The starting design is a 73-residue minibinder that lays its strands against a DUF3805 domain-containing protein from Planctomycetaceae.

Target sequence: MNFFNEYGISFEYPSEWELSKEVDETNGEIQVSVYGADSSFWLISLYFVEIPPEELLAQSVKVFRDEYNELDIYEFKGTMAGKECVGHDIEFVCSELINSAYLRVFKTELFTAFVLYQGTDQDLKTTLKDLEAISTSLECFDNDFEGYLNIV

Starting binder sequence: MEERPYNLLFIFFRLPGGRRRVVIRKIPEDMPDEEVERLAEEVVDRVLAELGIPPDADVEVRQRMSLRIVGRR

A model of the two together, with the target as the first chain:
């Protein structure tokens, strides 16, 4: 397992998975993604401005509805990183393959987080446990200011 | 603190070998279409370059924006 610990979050991910970062220093917005060798990936986007989690989730769901014609959506409520978490589980067809996507949102004192993980149904037979382990390992450090970009 | 209206821009990649990538950008709701396309092109070029994917590879890129219909003036 590899360990990520930057920007006020930490998580563990499989050692063979590739990590990528997208950083918008101007807006203080960060996306960290880990990608398997197959269709599977896990990502988190951090927004260091006041965004209602429900609005972020609704806009993300709208993107999925607009992109995919055959889509089933289910409600999710639970916890992530010790925070109340809402979201959706989405099943859809892409390139003639069934995919499942898991959308999760929550808020801390310092940012709103959007988590997305997905894969094809075939690949998830192998990787879903890894994706769920990444999610379970996620921690947020609300008062760890040195873990953030220079955000005023 | 006042939040400016925004859209979410999703850029979906289908790569060789069944691999997927997704990049999400939060952009001003009123960003001109030309600027959105330029931003998306910069993201696509960067991602493909990082992966070493040649321009003739079997790659599909789709972009979608979470449009909220507000009266434009």
């Amino acid at each position: 397992m590899n360990f990520f610990n930057e920007y006020g979050i930490s998580f563990e991910y499989p050692s063979e998975w590739e990590l990528s970062k997208e950083v918008d220093e101007t807006n203080g917005e960060i996306q960290v993604s880990v990608y398997g060798a197959d269709s599977s990936f896990w990502l988190i986007s951090l927004y260091f401005v006041e965004i209602p989690p429900e609005e972020l989730l609704a806009q993300s769901v709208k993107v999925f509805r607009d992109e995919y014609n055959e889509l089933d959506i289910y409600e999710f409520k639970g916890t992530m990183a010790g925070k109340e978490c809402v979201g959706h589980d989405i099943e859809f067809v892409c390139s003639e393959l069934i995919n499942s996507a898991y959308l999760r949102v929550f808020k801390t004192e310092l940012f709103t987080a959007f988590v997305l993980y997905q894969g094809t149904d075939q690949d998830l037979k192998t990787t879903l446990k890894d994706l769920e382990a990444i999610s379970t390992s996620l921690e947020c450090f609300d008062n760890d200011f040195e873990g953030y970009l220079n955000i005023v | 603190m006042e939040e400016r209206p925004y859209n979410l821009l999703f850029i979906f990649f289908r790569l060789p070998g069944g691999r997927r990538r997704v990049v999400i950008r939060k952009i001003p709701e009123d960003m001109p279409d030309e600027e959105v396309e330029r931003l998306a092109e910069e993201v696509v070029d960067r991602v493909l370059a990082e992966l070493g994917i040649p321009p003739d590879a079997d790659v599909e890129v789709r972009q979608r924006m979470s449009l909220r219909i507000v009266g434009r003036r």

The binder's second strand runs along the target's sheet, with V22 and I24 making backbone hydrogen bonds to target Q31. Binder F10 and F12 rest on a target helix around V63, while binder R25, K26, R46 and R64 pair with acidic target residues. All structures here are modelled, so every effect on binding is a prediction, not a measurement. Each variant makes one swap in the working design, the best so far, and is compared with it.

Q: What does R21->Y do in the binder's second strand?

A: The modelled interaction gets much weaker. R21 packs against target Y35, but the tyrosine variant has no reliable pose. A rigid ring may not fit where a flexible chain does.

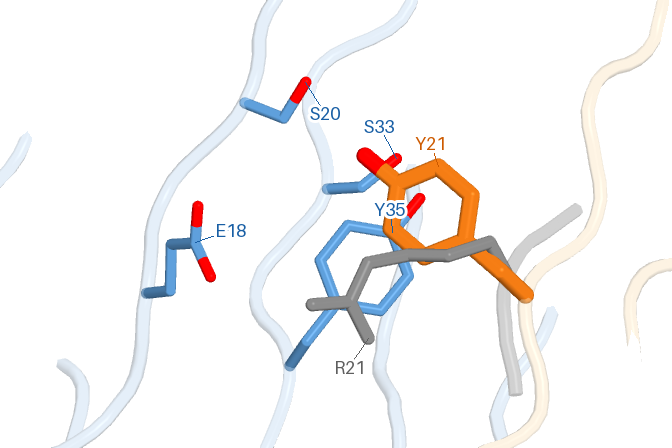
R21->Y laid onto the earlier pose near target E18, S20, S33 and Y35, with the old side chain gray, the new one orange and target residues blue. Dashes in these pictures mark polar contacts in a single prediction; only those that persist from model to model count as bonds in the text.

Q: How does R21->Q fare?

A: The calculation shows no real change, so R21 stays. Glutamine keeps the packing on target Y35 and hydrogen-bonds to it and to target S33, while binder R25 gains a salt bridge to target E22. Positive charge seems dispensable here.

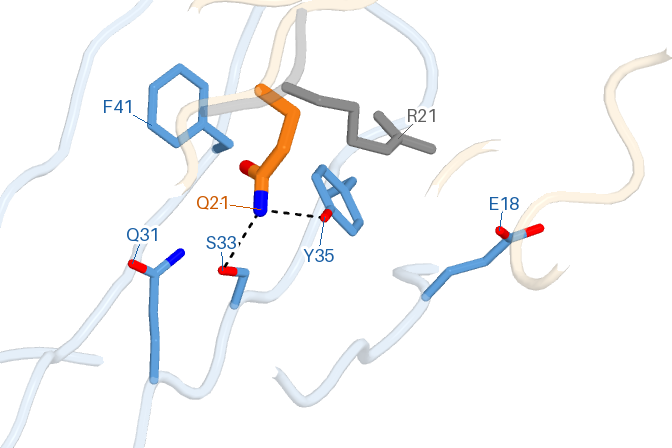
R21->Q beside target Q31, S33, Y35 and F41.

Q: And R21->E?

A: This swap is strongly disfavored by the calculation. Arginine's contact with target Y35 gives way to a complex that cannot be placed with confidence. Glutamate is shaped much like glutamine, so its negative charge is the likely problem, perhaps because target E18 is nearby.

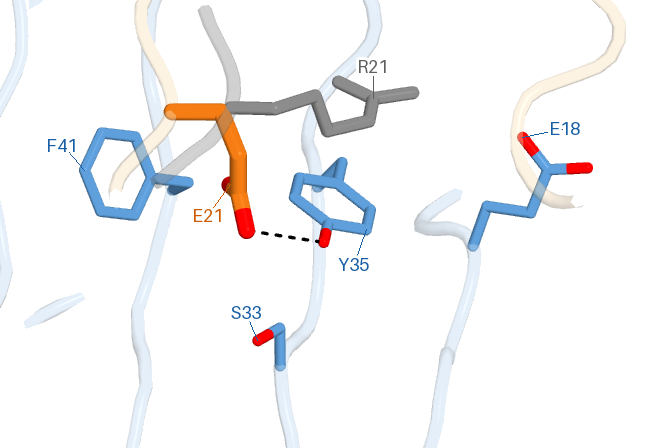
R21->E with target E18, S33, Y35 and F41.

Q: What follows from F12->P in the first strand?

A: A far weaker modelled interaction. F12 packs on target V63 and E67, whereas proline makes no lasting contact. The binder shifts: its R19 finds target E18, but its F10 leaves target S60 and its R62 leaves target E67. Proline lacks both the ring and the backbone NH used in strand pairing, and either loss could matter.

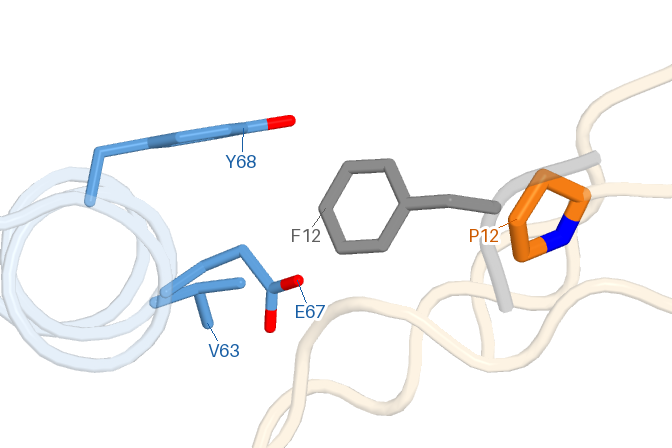
F12->P near target V63, E67 and Y68.

Q: What about F10->P, in the same strand?

A: The calculation disfavors it heavily. F10 lies against target S60 and V63, and with proline no dependable pose emerges. Lost hydrophobic packing and a distorted strand are both plausible causes.

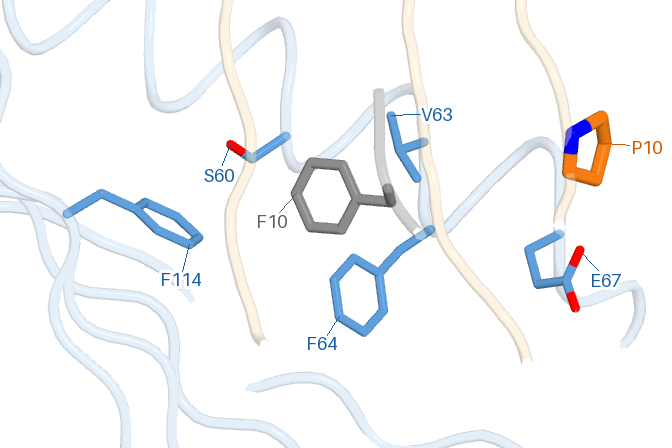
F10->P laid onto the earlier pose, among target S60, V63, F64, E67 and F114.

Q: How does K26->L, in the second strand, compare?

A: The modelled interaction gets stronger, and L26 enters the working design. Lysine packs on target Y47 and E29 and forms a salt bridge with the latter. Leucine gives up that bridge, hydrogen-bonds to E29 through the backbone, and packs on target Y47 and I51. This nonpolar patch probably suits a hydrocarbon side chain better than a charged one. Elsewhere, binder R14 pairs with target E67, and binder I69 settles on target E55 and L56.

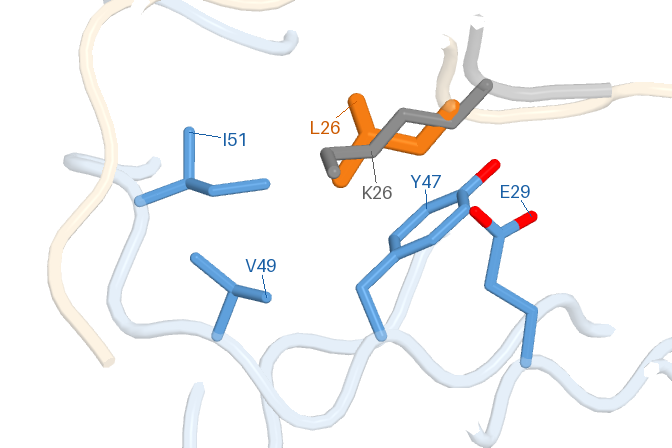
K26->L among target E29, Y47, V49 and I51.

Q: What happens with R68->L in a binder loop?

A: The prediction is essentially level, and the swap is not kept. Arginine only grazes target E55 and Q59, while leucine packs on target I51, E55 and L56. Binder L8 and S66 gain contacts with target Q59, but binder I69 loses its hold on target E55, L56 and Q59. One hydrophobic residue apparently just displaces its neighbor.

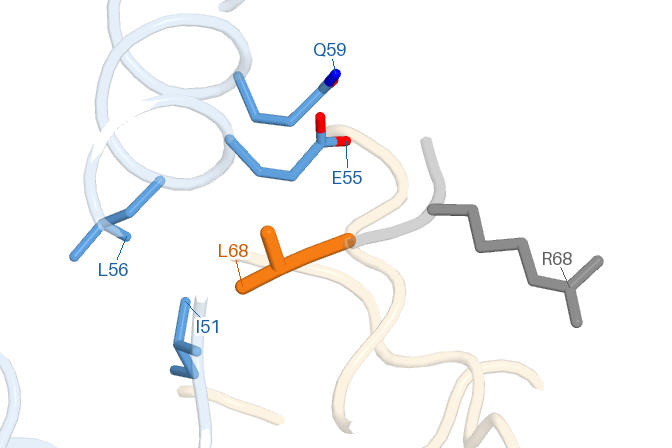
R68->L with target I51, E55, L56 and Q59.

Q: And R68->Y?

A: The calculation has no clear preference, so R68 remains. Like arginine, tyrosine merely brushes target E55, and its ring seems to add little. Binder L8 and S66 again pick up target Q59.

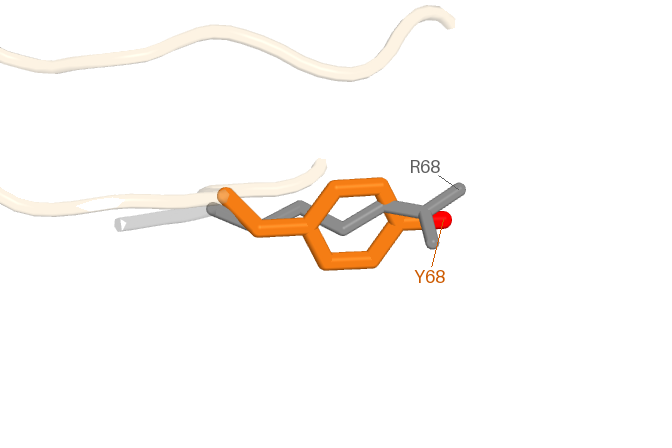
R68->Y, with no target residue close enough to draw.

Q: What is the effect of R20->F in the second strand?

A: Predicted binding holds steady, and the working design keeps R20. Arginine packs on target F41, and phenylalanine extends that contact to target S39 and C94. An aromatic neighbor can suit either side chain, but the contacts do not explain why broader packing brings no gain.

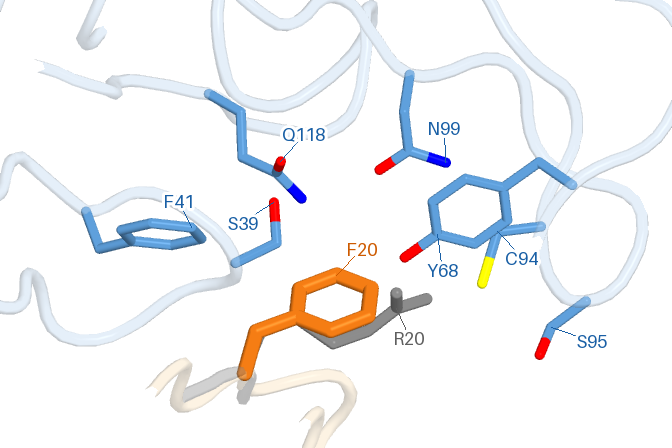
R20->F near target S39, F41, Y68 and C94.

Q: How does R14->K fare in the first strand?

A: It is neither favored nor disfavored by the calculation, and is set aside. Both side chains pack on target C94, but lysine trades the salt bridge to target E67 for a hydrogen bond to target S95. The exchange appears roughly even.

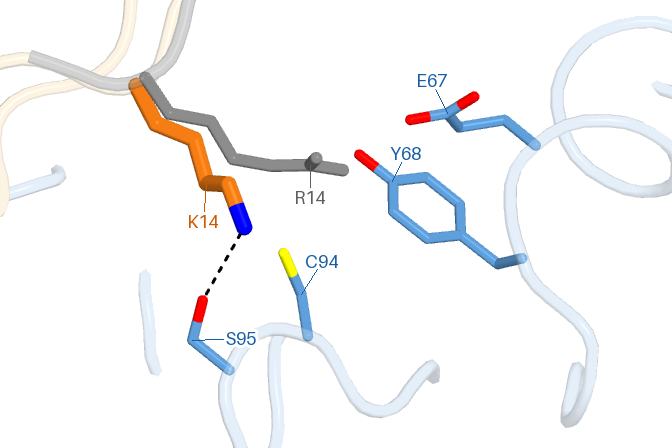
R14->K with target E67, Y68, C94 and S95.

Q: What does F12->M do?

A: The modelled interaction is about as strong as before, and F12 stays. Methionine keeps the packing on target E67 but not on V63, while binder L8 and S66 engage target Q59. The ring therefore seems optional, which suggests that proline's trouble here lies in its short reach or constrained backbone.

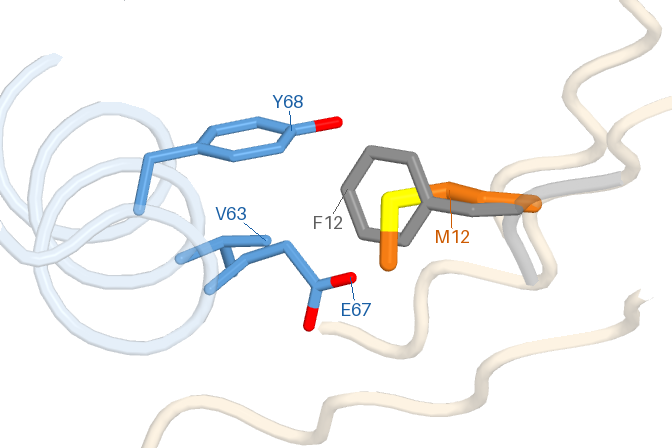
F12->M beside target V63, E67 and Y68.

Q: What about R46->K, on the binder's helix?

A: Little changes in the prediction, so the swap is dropped. Lysine preserves the salt bridge to target E22, packs against that residue and hydrogen-bonds to the backbone of target K21. Either positive side chain appears to serve.

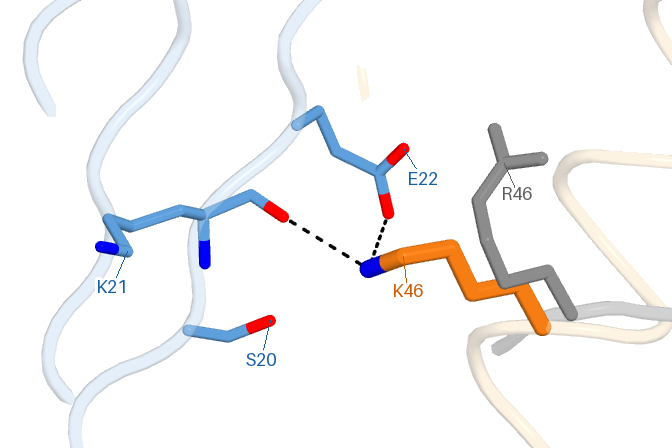
R46->K near target S20, K21 and E22.

Q: How does R25->K play out in the second strand?

A: It comes out even in the calculation, and R25 is retained. Arginine packs on target D24 and forms salt bridges with D24 and E29, whereas lysine only skims this acidic patch. Binder L8 and S66 gain target Q59, which may compensate, or the bridges may be worth little.

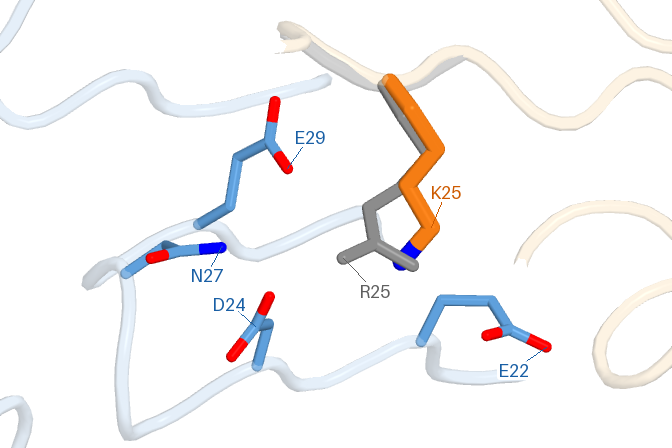
R25->K with target E22, D24, N27 and E29.

Q: What comes of V70->R in the fourth strand?

A: No appreciable change in the modelled interaction, so V70 stays. Both residues hydrogen-bond to target E55 through the backbone, which probably makes the side chain secondary. Binder L26 adds a backbone hydrogen bond to target N27, and binder L8 and S66 reach target Q59.

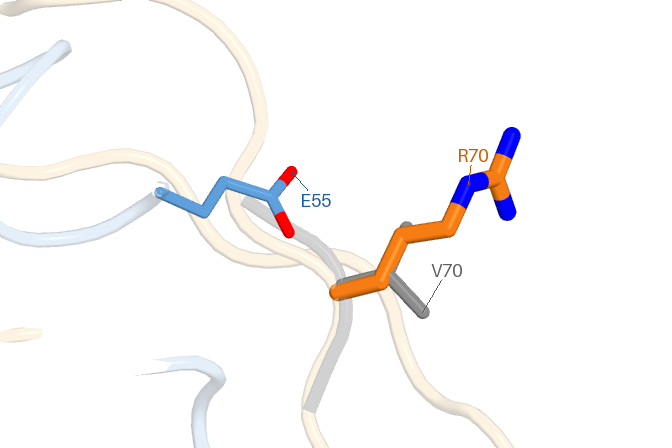
V70->R beside target E55.

Q: And R72->F, further along that strand?

A: The calculation rates the two alike, and the swap is not adopted. Each makes a backbone-to-backbone hydrogen bond with target E50, which needs no particular side chain. New packing of binder L67 on target K62 brings no evident benefit.

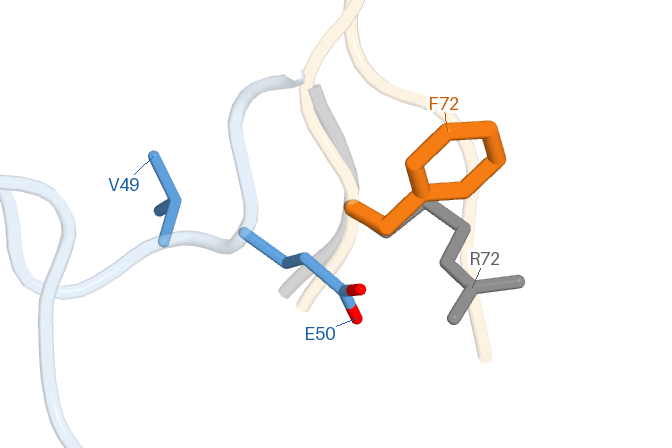
R72->F near target V49 and E50.

Q: What does Q63->I do in the third strand?

A: It is favored by the calculation and joins the working design. Neither side chain touches the target consistently, and binder S66 loses its packing on target Q59, so the contacts do not explain the gain. Branched isoleucine suits strands and may steady the binder's own fold.

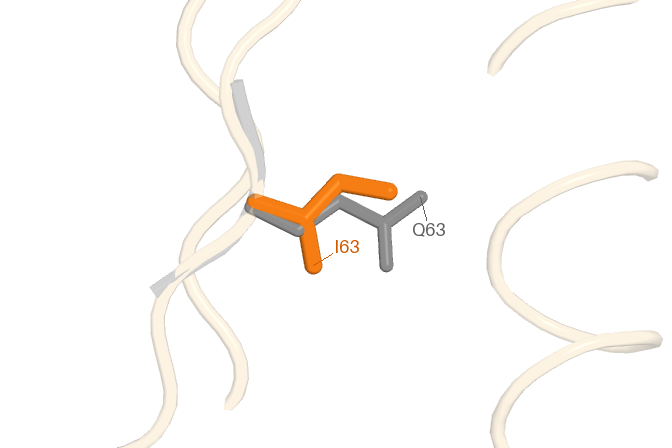
Q63->I, with no target residue near enough to show.

The best design overall carries K26->L and Q63->I. Its predicted interaction is far stronger than the starting design's, and its interface is modelled with confidence.

Final binder sequence: MEERPYNLLFIFFRLPGGRRRVVIRLIPEDMPDEEVERLAEEVVDRVLAELGIPPDADVEVRIRMSLRIVGRR

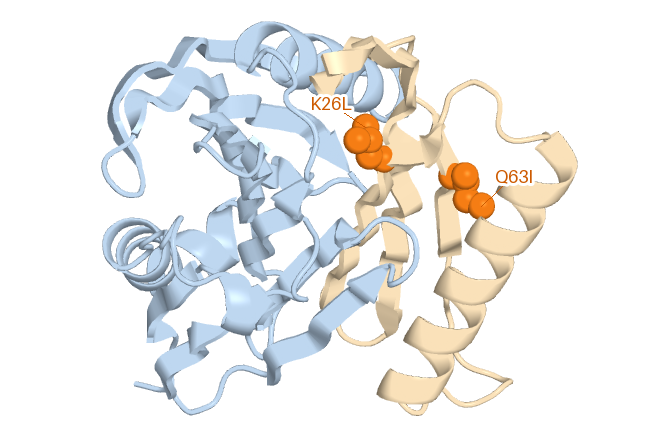
The final complex, with the target pale blue, the binder pale orange and the side chains that differ from the start as orange spheres.

Against this target, the predictions favor hydrophobic packing framed by backbone hydrogen bonds. Binder position 26 does better with leucine than lysine, packing on target Y47, V49 and I51. Binder F10 and a sizeable nonpolar residue at 12, phenylalanine or methionine, cover the target helix from S60 to E67. Binder V22 and I24 bond to target Q31 and pack around target F41 and F114, while binder I69 covers target I51 and L56, though none of these three is itself swapped. Away from the contacts, isoleucine is preferred to glutamine at binder position 63.

At the polar edges, the models accept arginine or glutamine at binder position 21, by target Y35, and arginine or lysine at 14, 25 and 46, near acidic target residues. Binder positions 70 and 72 bond through the backbone and tolerate the swaps tried, and extra packing at 20 or 68 brings no predicted gain. The calculation argues against proline at 10 or 12, and against tyrosine or glutamate at 21.